# Reading the interface of a minibinder and a bacterial deaminase

An arginine sits in a loop right beside an aspartate, presenting any binder with two opposite charges at once. It belongs to our target, a bacterial reactive intermediate/imine deaminase, which we approach with a helical minibinder of 92 residues. All structures and binding effects here are computed, not measured, and may be mistaken.

Target sequence: MKKPVSTDRAPKPGPYSQGMLAGDTLYVSAVGPVDPATGQVVGTTIEEQAARAIQNIEAIVQAAGGTLNDVVKVTAFLSDLAHFEKFNEVYRKYFKPPYPARSTFQVGLNRSLIALDAIAYIGRAAREEAPYTVTTPVEPRRIA

Starting binder: SEEERVLERVEREGRKAERYLRRNVGPEAARRFRRAVRRRLGERDFDAMQASQVILSQLEVAVNAVEGEDREVLARIRDRANNIYQSFLRNN

Computed backbone of the complex, before any changes:
């Protein structure tokens, strides 16, 4: 079975899902360093942009009930391989050993220095929780 | 350590979310949140930052599981927790 995964914490997708969960495997679409609230690229340096791109991946993985520790493969798309070492410095802040498998490519990018996609393996326990609501909600009767 | 202080602050936000769920959605929802966090943390020997990520993931699941005002309240808790975590990463 396959199920789309989405969150308001990641950029709006085009004609593709932010993530697609097939069984225990989550496939995360390539995402740039875009602020989902403004639609704009965040920052001008590879350090700033790598952090934001990773945060966008993380938000989608979290929406599936996982963490970055569940990521098994990352694909990195860099506008220039000169960014590789600084990308690795930021990357090590978010990913810890054992690291995901990884591919890195130099590619043409429109507005950013980096884009990332990911594949995560998310166990059934993280996905098959009991419902939070035991009855059908009556819209806006909740007291906050 | 600073990482342990980050985790403590994220845990505090998690407890706020659990209390909100218990009072406004139901005790089963609060129990589900608490058990999900506990189970995920028990899967591995996580360090403090990884443990923070677990709590953040369950906050996101909770936000997506509710609607209306409940979603807005839980999203503010999730956003506060995420900001604590991301600010630490940005500064270190």

Every mutation is in the binder, and each variant is made from and compared with the template, the best design so far.

## The surface of binder helices 3 and 4

Q: Is binding enhanced by changing glutamate 69 to arginine and arginine 71 to lysine?

A: No, predicted binding is essentially unaltered, and the template stays. Neither helix 4 position holds a lasting contact with the target, before or after.

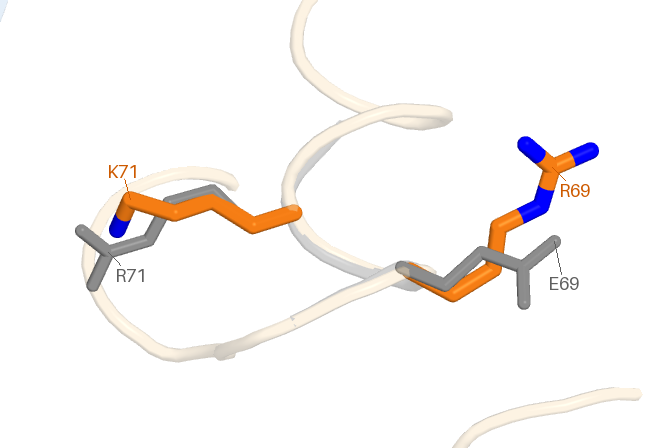
Glutamate 69 to arginine and arginine 71 to lysine are overlaid, old side chains gray and new orange, with no target residues (blue in close-ups) near enough to draw. The close-ups each come from a single predicted structure, whose polar contacts are dashed; some don't hold up in repeat predictions, and the text doesn't count them.

Q: Does changing serine 57 to alanine and leucine 89 to isoleucine leave binding intact?

A: Yes, and predicted binding improves. Ala57 keeps serine's contact with target Gln62 and adds target Gly65, where a small nonpolar group may fit well. Ile89 lies against target Lys93 and Tyr94 as leucine does, though without the backbone hydrogen bond. Either could be responsible, and both enter the template.

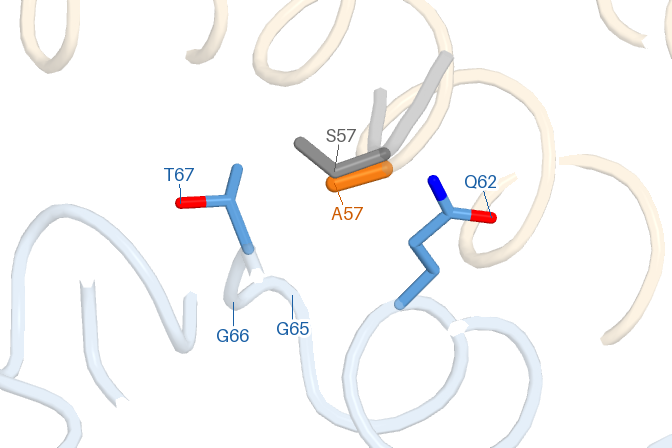
Serine 57 to alanine is shown beside target Gln62, Gly65, Gly66 and Thr67.

Q: Where does tyrosine 85 to asparagine with asparagine 92 to glutamate belong: stronger binder, weaker binder, or no change?

A: A much weaker binder, as predicted. Binder Tyr85 hydrogen-bonds to target Glu58, which asparagine is probably too short to reach. Binder position 92 only grazes target Lys93 either way, so suspicion falls on the tyrosine's loss, though it is not isolated.

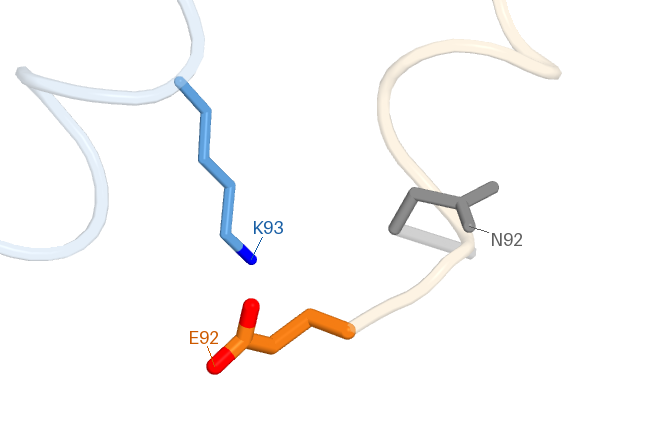
Asparagine 92 to glutamate is overlaid beside target Lys93.

Q: How would glutamine 50 to alanine, glutamine 58 to serine and arginine 78 to isoleucine change the interaction?

A: They are predicted to weaken it greatly, leaving no reliable bound arrangement. In the template, both glutamines merely brush the target, while Arg78 forms a salt bridge with target Asp8 and rests against target Arg9. Isoleucine cannot make that bridge, but the blame cannot be divided among the three.

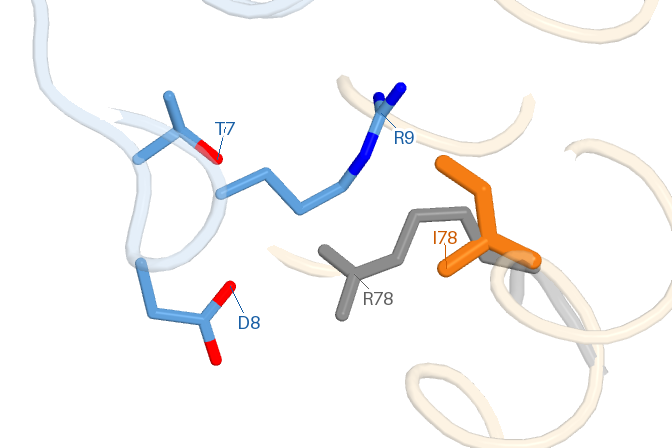
Arginine 78 to isoleucine is laid onto the template's pose near target Thr7, Asp8 and Arg9.

Q: Is binding enhanced by alanine 29 to isoleucine, leucine 56 to tyrosine and glutamine 86 to asparagine?

A: No, modelled binding is sharply diminished, and the binder's placement becomes uncertain. The template's Gln86 hydrogen-bonds to target Gln55, Glu58 and Tyr94. Asparagine, one carbon shorter, may not span them, although new bulk near target Pro131 and Gln62 could also hurt.

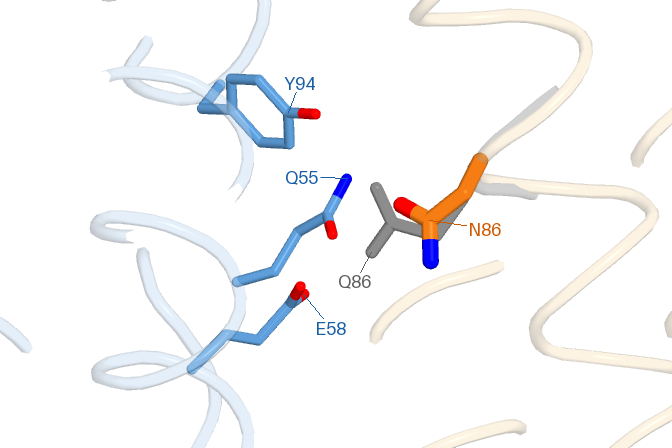
Glutamine 86 to asparagine is shown with target Gln55, Glu58 and Tyr94.

Q: Does changing alanine 36 to leucine and glutamine 53 to phenylalanine leave binding intact?

A: No, it severely impairs predicted binding. In the template, Ala36 skims target Glu128 and Gln53 leans on target Thr67. Larger hydrophobic groups may suit these polar neighbours poorly, but no dependable structure emerges to check this.

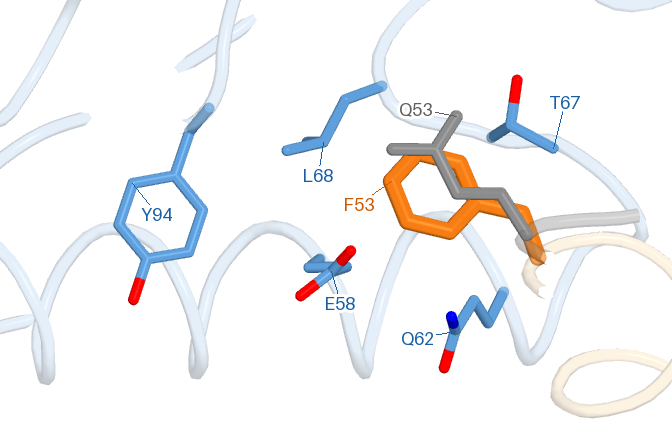
Glutamine 53 to phenylalanine is shown near target Glu58, Gln62 and Thr67.

Q: Stronger, weaker or unchanged: how would you sort alanine 36 to serine, asparagine 82 to aspartate and isoleucine 89 to arginine?

A: Weaker, by prediction. Binder Asp82 trades a hydrogen bond with target Arg9 for a salt bridge, and binder Arg89 bonds to the backbone of target Lys93. Yet the binder shifts and loses packing against target Lys93 and Ala125, which may outweigh those attractive pairings.

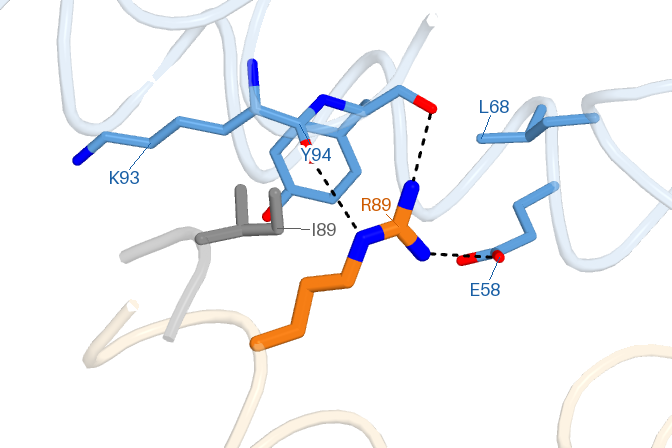
Isoleucine 89 to arginine is shown with target Glu58, Leu68, Lys93 and Tyr94.

## The target loops around Arg9 and Glu129

Q: How would glutamate 60 to serine change the interaction?

A: It is expected to strengthen it, and Ser60 joins the template. On helix 3, glutamate bonds to target Thr7 and Arg9 but sits close to the negative target Asp8. Serine keeps only the contact with target Gln62, while binder Asp79 takes over the Arg9 salt bridge. Relief from repulsion or crowding plausibly outweighs the lost bonds, including binder Asn82's to Arg9.

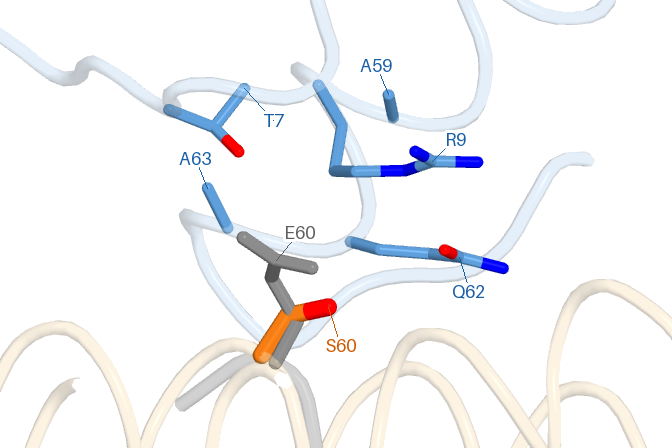
Glutamate 60 to serine is shown among target Thr7, Arg9, Gln62 and Ala63.

Q: Is binding enhanced by alanine 57 to serine with serine 60 to glutamine?

A: No, computed binding is greatly diminished. Gln60 gains a hydrogen bond to target Arg9, but Ser57 sits more loosely, the binder moves, and its bonds from Asn64, Arg78 and Asp79 to target Ser6, Asp8 and Arg9 disappear. Helix 3 may need a compact face to seat properly.

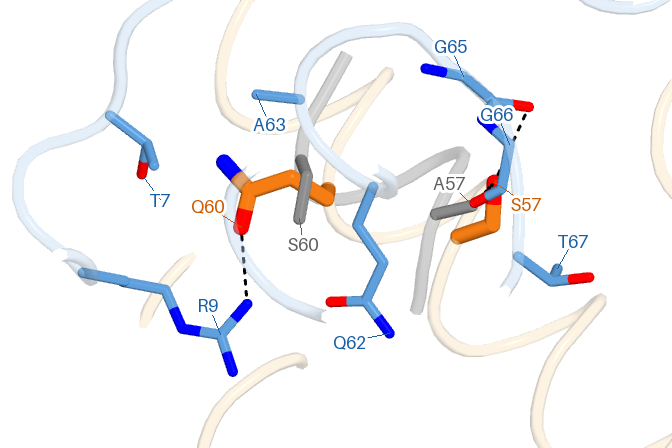
Alanine 57 to serine and serine 60 to glutamine are shown near target Arg9, Gln62 and Gly65.

Q: Do arginine 23 to alanine, arginine 32 to lysine and glutamine 53 to leucine leave binding intact?

A: No, predicted binding suffers badly. Binder position 23 has no stable contact, and Leu53 still meets target Thr67, but binder position 32 moves from target Glu129 to Pro131. The shifted binder swaps its Arg39 salt bridge from target Glu128 to Glu129 and loses its Tyr85 bond to target Glu58. No single mutation can be blamed.

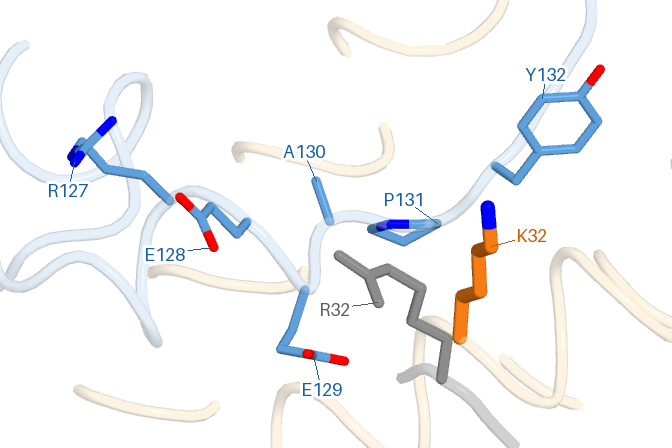
Arginine 32 to lysine is shown beside target residues Arg127 through Tyr132.

Q: Which bin fits glutamate 69 to aspartate with arginine 78 to methionine: stronger, weaker or no change?

A: No real change is predicted, so the template stays. Binder position 69 remains out of contact. Met78 gives up the bridge to target Asp8 but still lies against target Arg9, now without charge repulsion. These effects may cancel as the binder resettles.

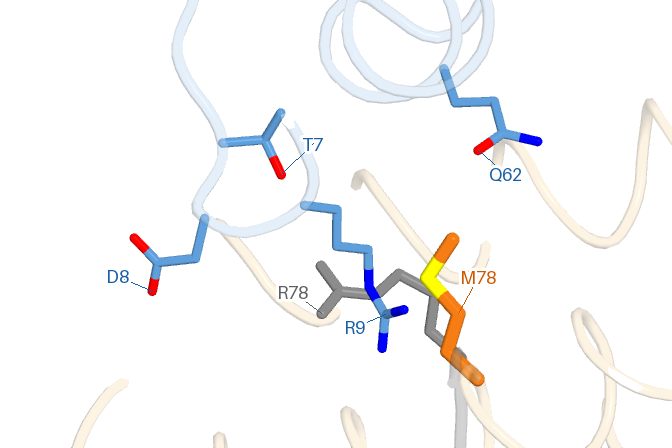
Arginine 78 to methionine is shown with target Thr7, Asp8, Arg9 and Gln62.

## Binder helix 4 across target Arg9, Glu58 and Tyr94

Q: How would glutamate 69 to arginine, glutamate 72 to lysine and arginine 90 to leucine change the interaction?

A: They would strengthen it, as modelled, and all three enter the template. Where Arg90 hardly reaches target Lys93, Leu90 makes a backbone hydrogen bond to it and nestles against target Tyr94. Binder Tyr85 also gains packing with target Glu58. Leucine beside an aromatic ring is a plausible cause, though the two charge reversals could act without direct contact.

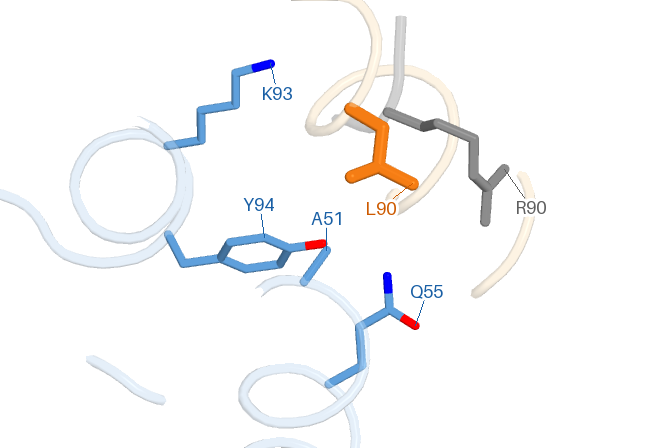
Arginine 90 to leucine is shown with target Ala51, Gln55, Lys93 and Tyr94.

Q: Is binding enhanced by glutamine 86 to tyrosine?

A: No, predicted binding is greatly diminished. Tyrosine touches target Gln55, Glu58 and Tyr94 but hydrogen-bonds only to Glu58, whereas glutamine bonds to all three. The ring probably displaces the binder, whose Tyr85 and Leu90 also lose their hydrogen bonds.

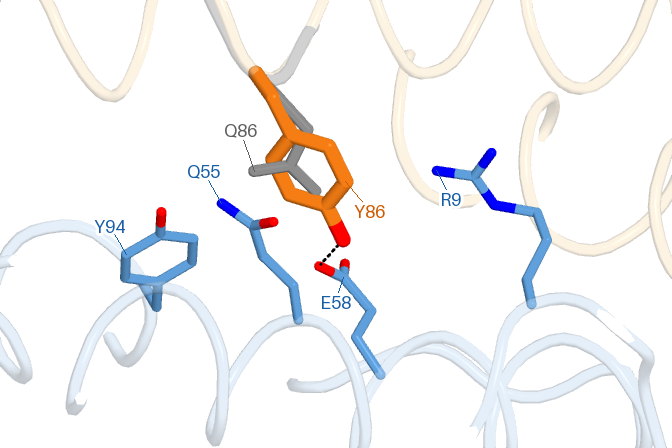
Glutamine 86 to tyrosine is shown among target Arg9, Gln55, Glu58 and Tyr94.

Q: Does glutamine 86 to tyrosine together with leucine 90 to isoleucine leave binding intact?

A: No, it heavily impairs modelled binding. Ile90 keeps the backbone bond to target Lys93 but loses the packing against target Tyr94. Binder Tyr86 again bonds to only one of glutamine's partners, and binder Tyr85 again leaves target Glu58.

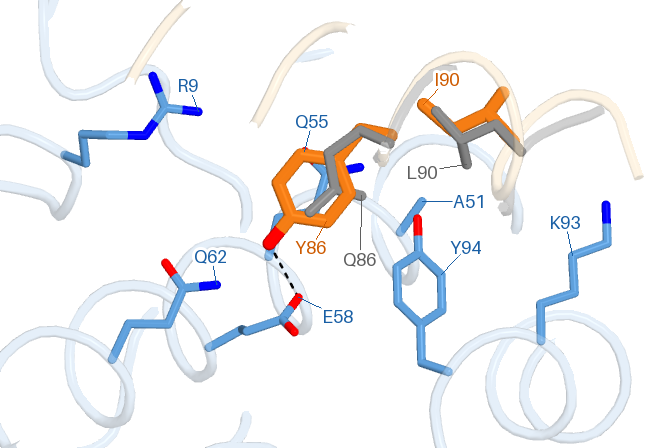
Glutamine 86 to tyrosine and leucine 90 to isoleucine are shown near target Gln55, Glu58, Lys93 and Tyr94.

Q: Do asparagine 82 to alanine, tyrosine 85 to lysine and glutamine 86 to aspartate make a stronger binder, a weaker one, or no change?

A: A weaker one is predicted. Lys85 forms a salt bridge with target Glu58, but Asp86 brings a negative charge near that glutamate and lacks glutamine's hydrogen bonds. Ala82 also drops the bond to target Arg9 that Asn82 makes in the current template.

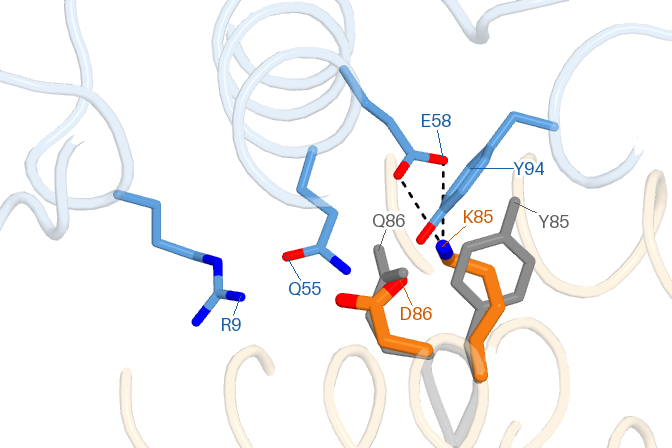
Glutamine 86 to aspartate and tyrosine 85 to lysine are shown with target Arg9, Gln55, Glu58 and Tyr94.

Q: How would just asparagine 82 to alanine and glutamine 86 to aspartate change the interaction?

A: They are expected to weaken it. Asp86 finds a salt bridge with target Arg9, but both positions lose their former hydrogen bonds. Target Glu58 again faces a like charge, and it loses contact with binder Tyr85.

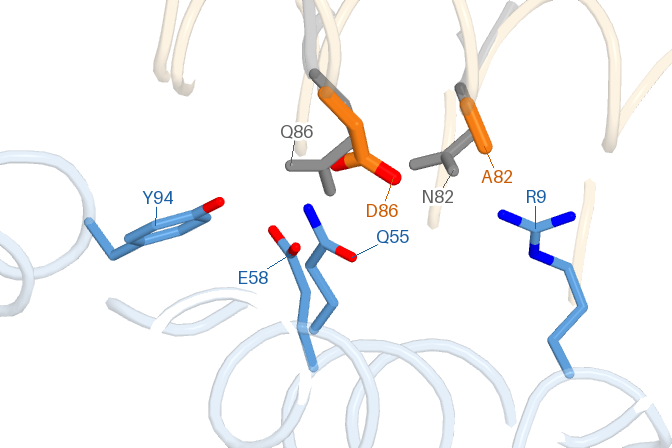
Glutamine 86 to aspartate and asparagine 82 to alanine are shown with target Arg9, Gln55, Glu58 and Tyr94.

Q: Is binding enhanced by asparagine 82 to alanine alone?

A: No, predicted binding falls steeply. Alanine cannot hydrogen-bond to target Arg9 through its side chain, and binder Tyr85 comes off target Glu58, suggesting that Asn82 helps position helix 4. Both variants pairing Ala82 with Asp86 suffer less, so aspartate may partly compensate, though their contacts offer no shared explanation.

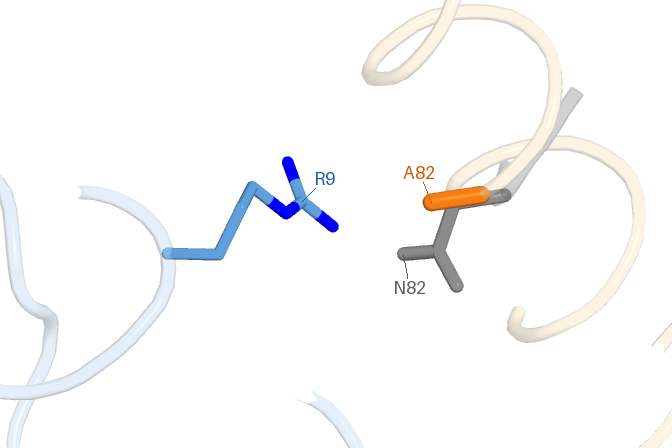
Asparagine 82 to alanine is shown beside target Arg9.

## The whole interface

The best design carries serine 57 to alanine, glutamate 60 to serine, glutamate 69 to arginine, glutamate 72 to lysine, leucine 89 to isoleucine and arginine 90 to leucine. It is predicted to bind far better than the start, with a confidently modelled interface.

Final binder: SEEERVLERVEREGRKAERYLRRNVGPEAARRFRRAVRRRLGERDFDAMQASQVILAQLSVAVNAVEGRDRKVLARIRDRANNIYQSFILNN

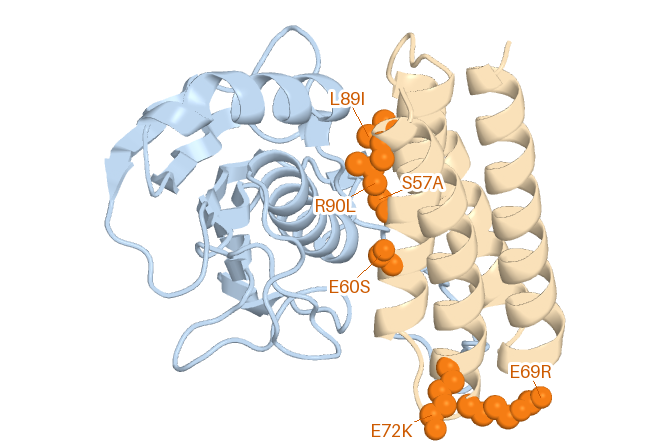
The final complex shows the target in pale blue and the binder in pale orange, with mutated side chains as orange spheres.

The predictions favor a polar core on binder helix 4: Asn82 facing target Arg9, Tyr85 reaching target Glu58, and Gln86 linking target Gln55, Glu58 and Tyr94. Around it they favor hydrophobic binder residues at 89 and 90 against target Tyr94, and small ones at 57 and 60 against target Gln62, though of these four only Ser60 is tested alone. Salt bridges from binder Arg39, Arg40 and Asp79 to target Glu128, Asp70 and Arg9 complete the modelled rim, while binder position 78 appears to accept arginine or methionine.

In the binder, the predictions argue against glutamate at 60, alanine at 82, a ring or a short acid at 86, and any change that draws Tyr85 away from the target's Glu58.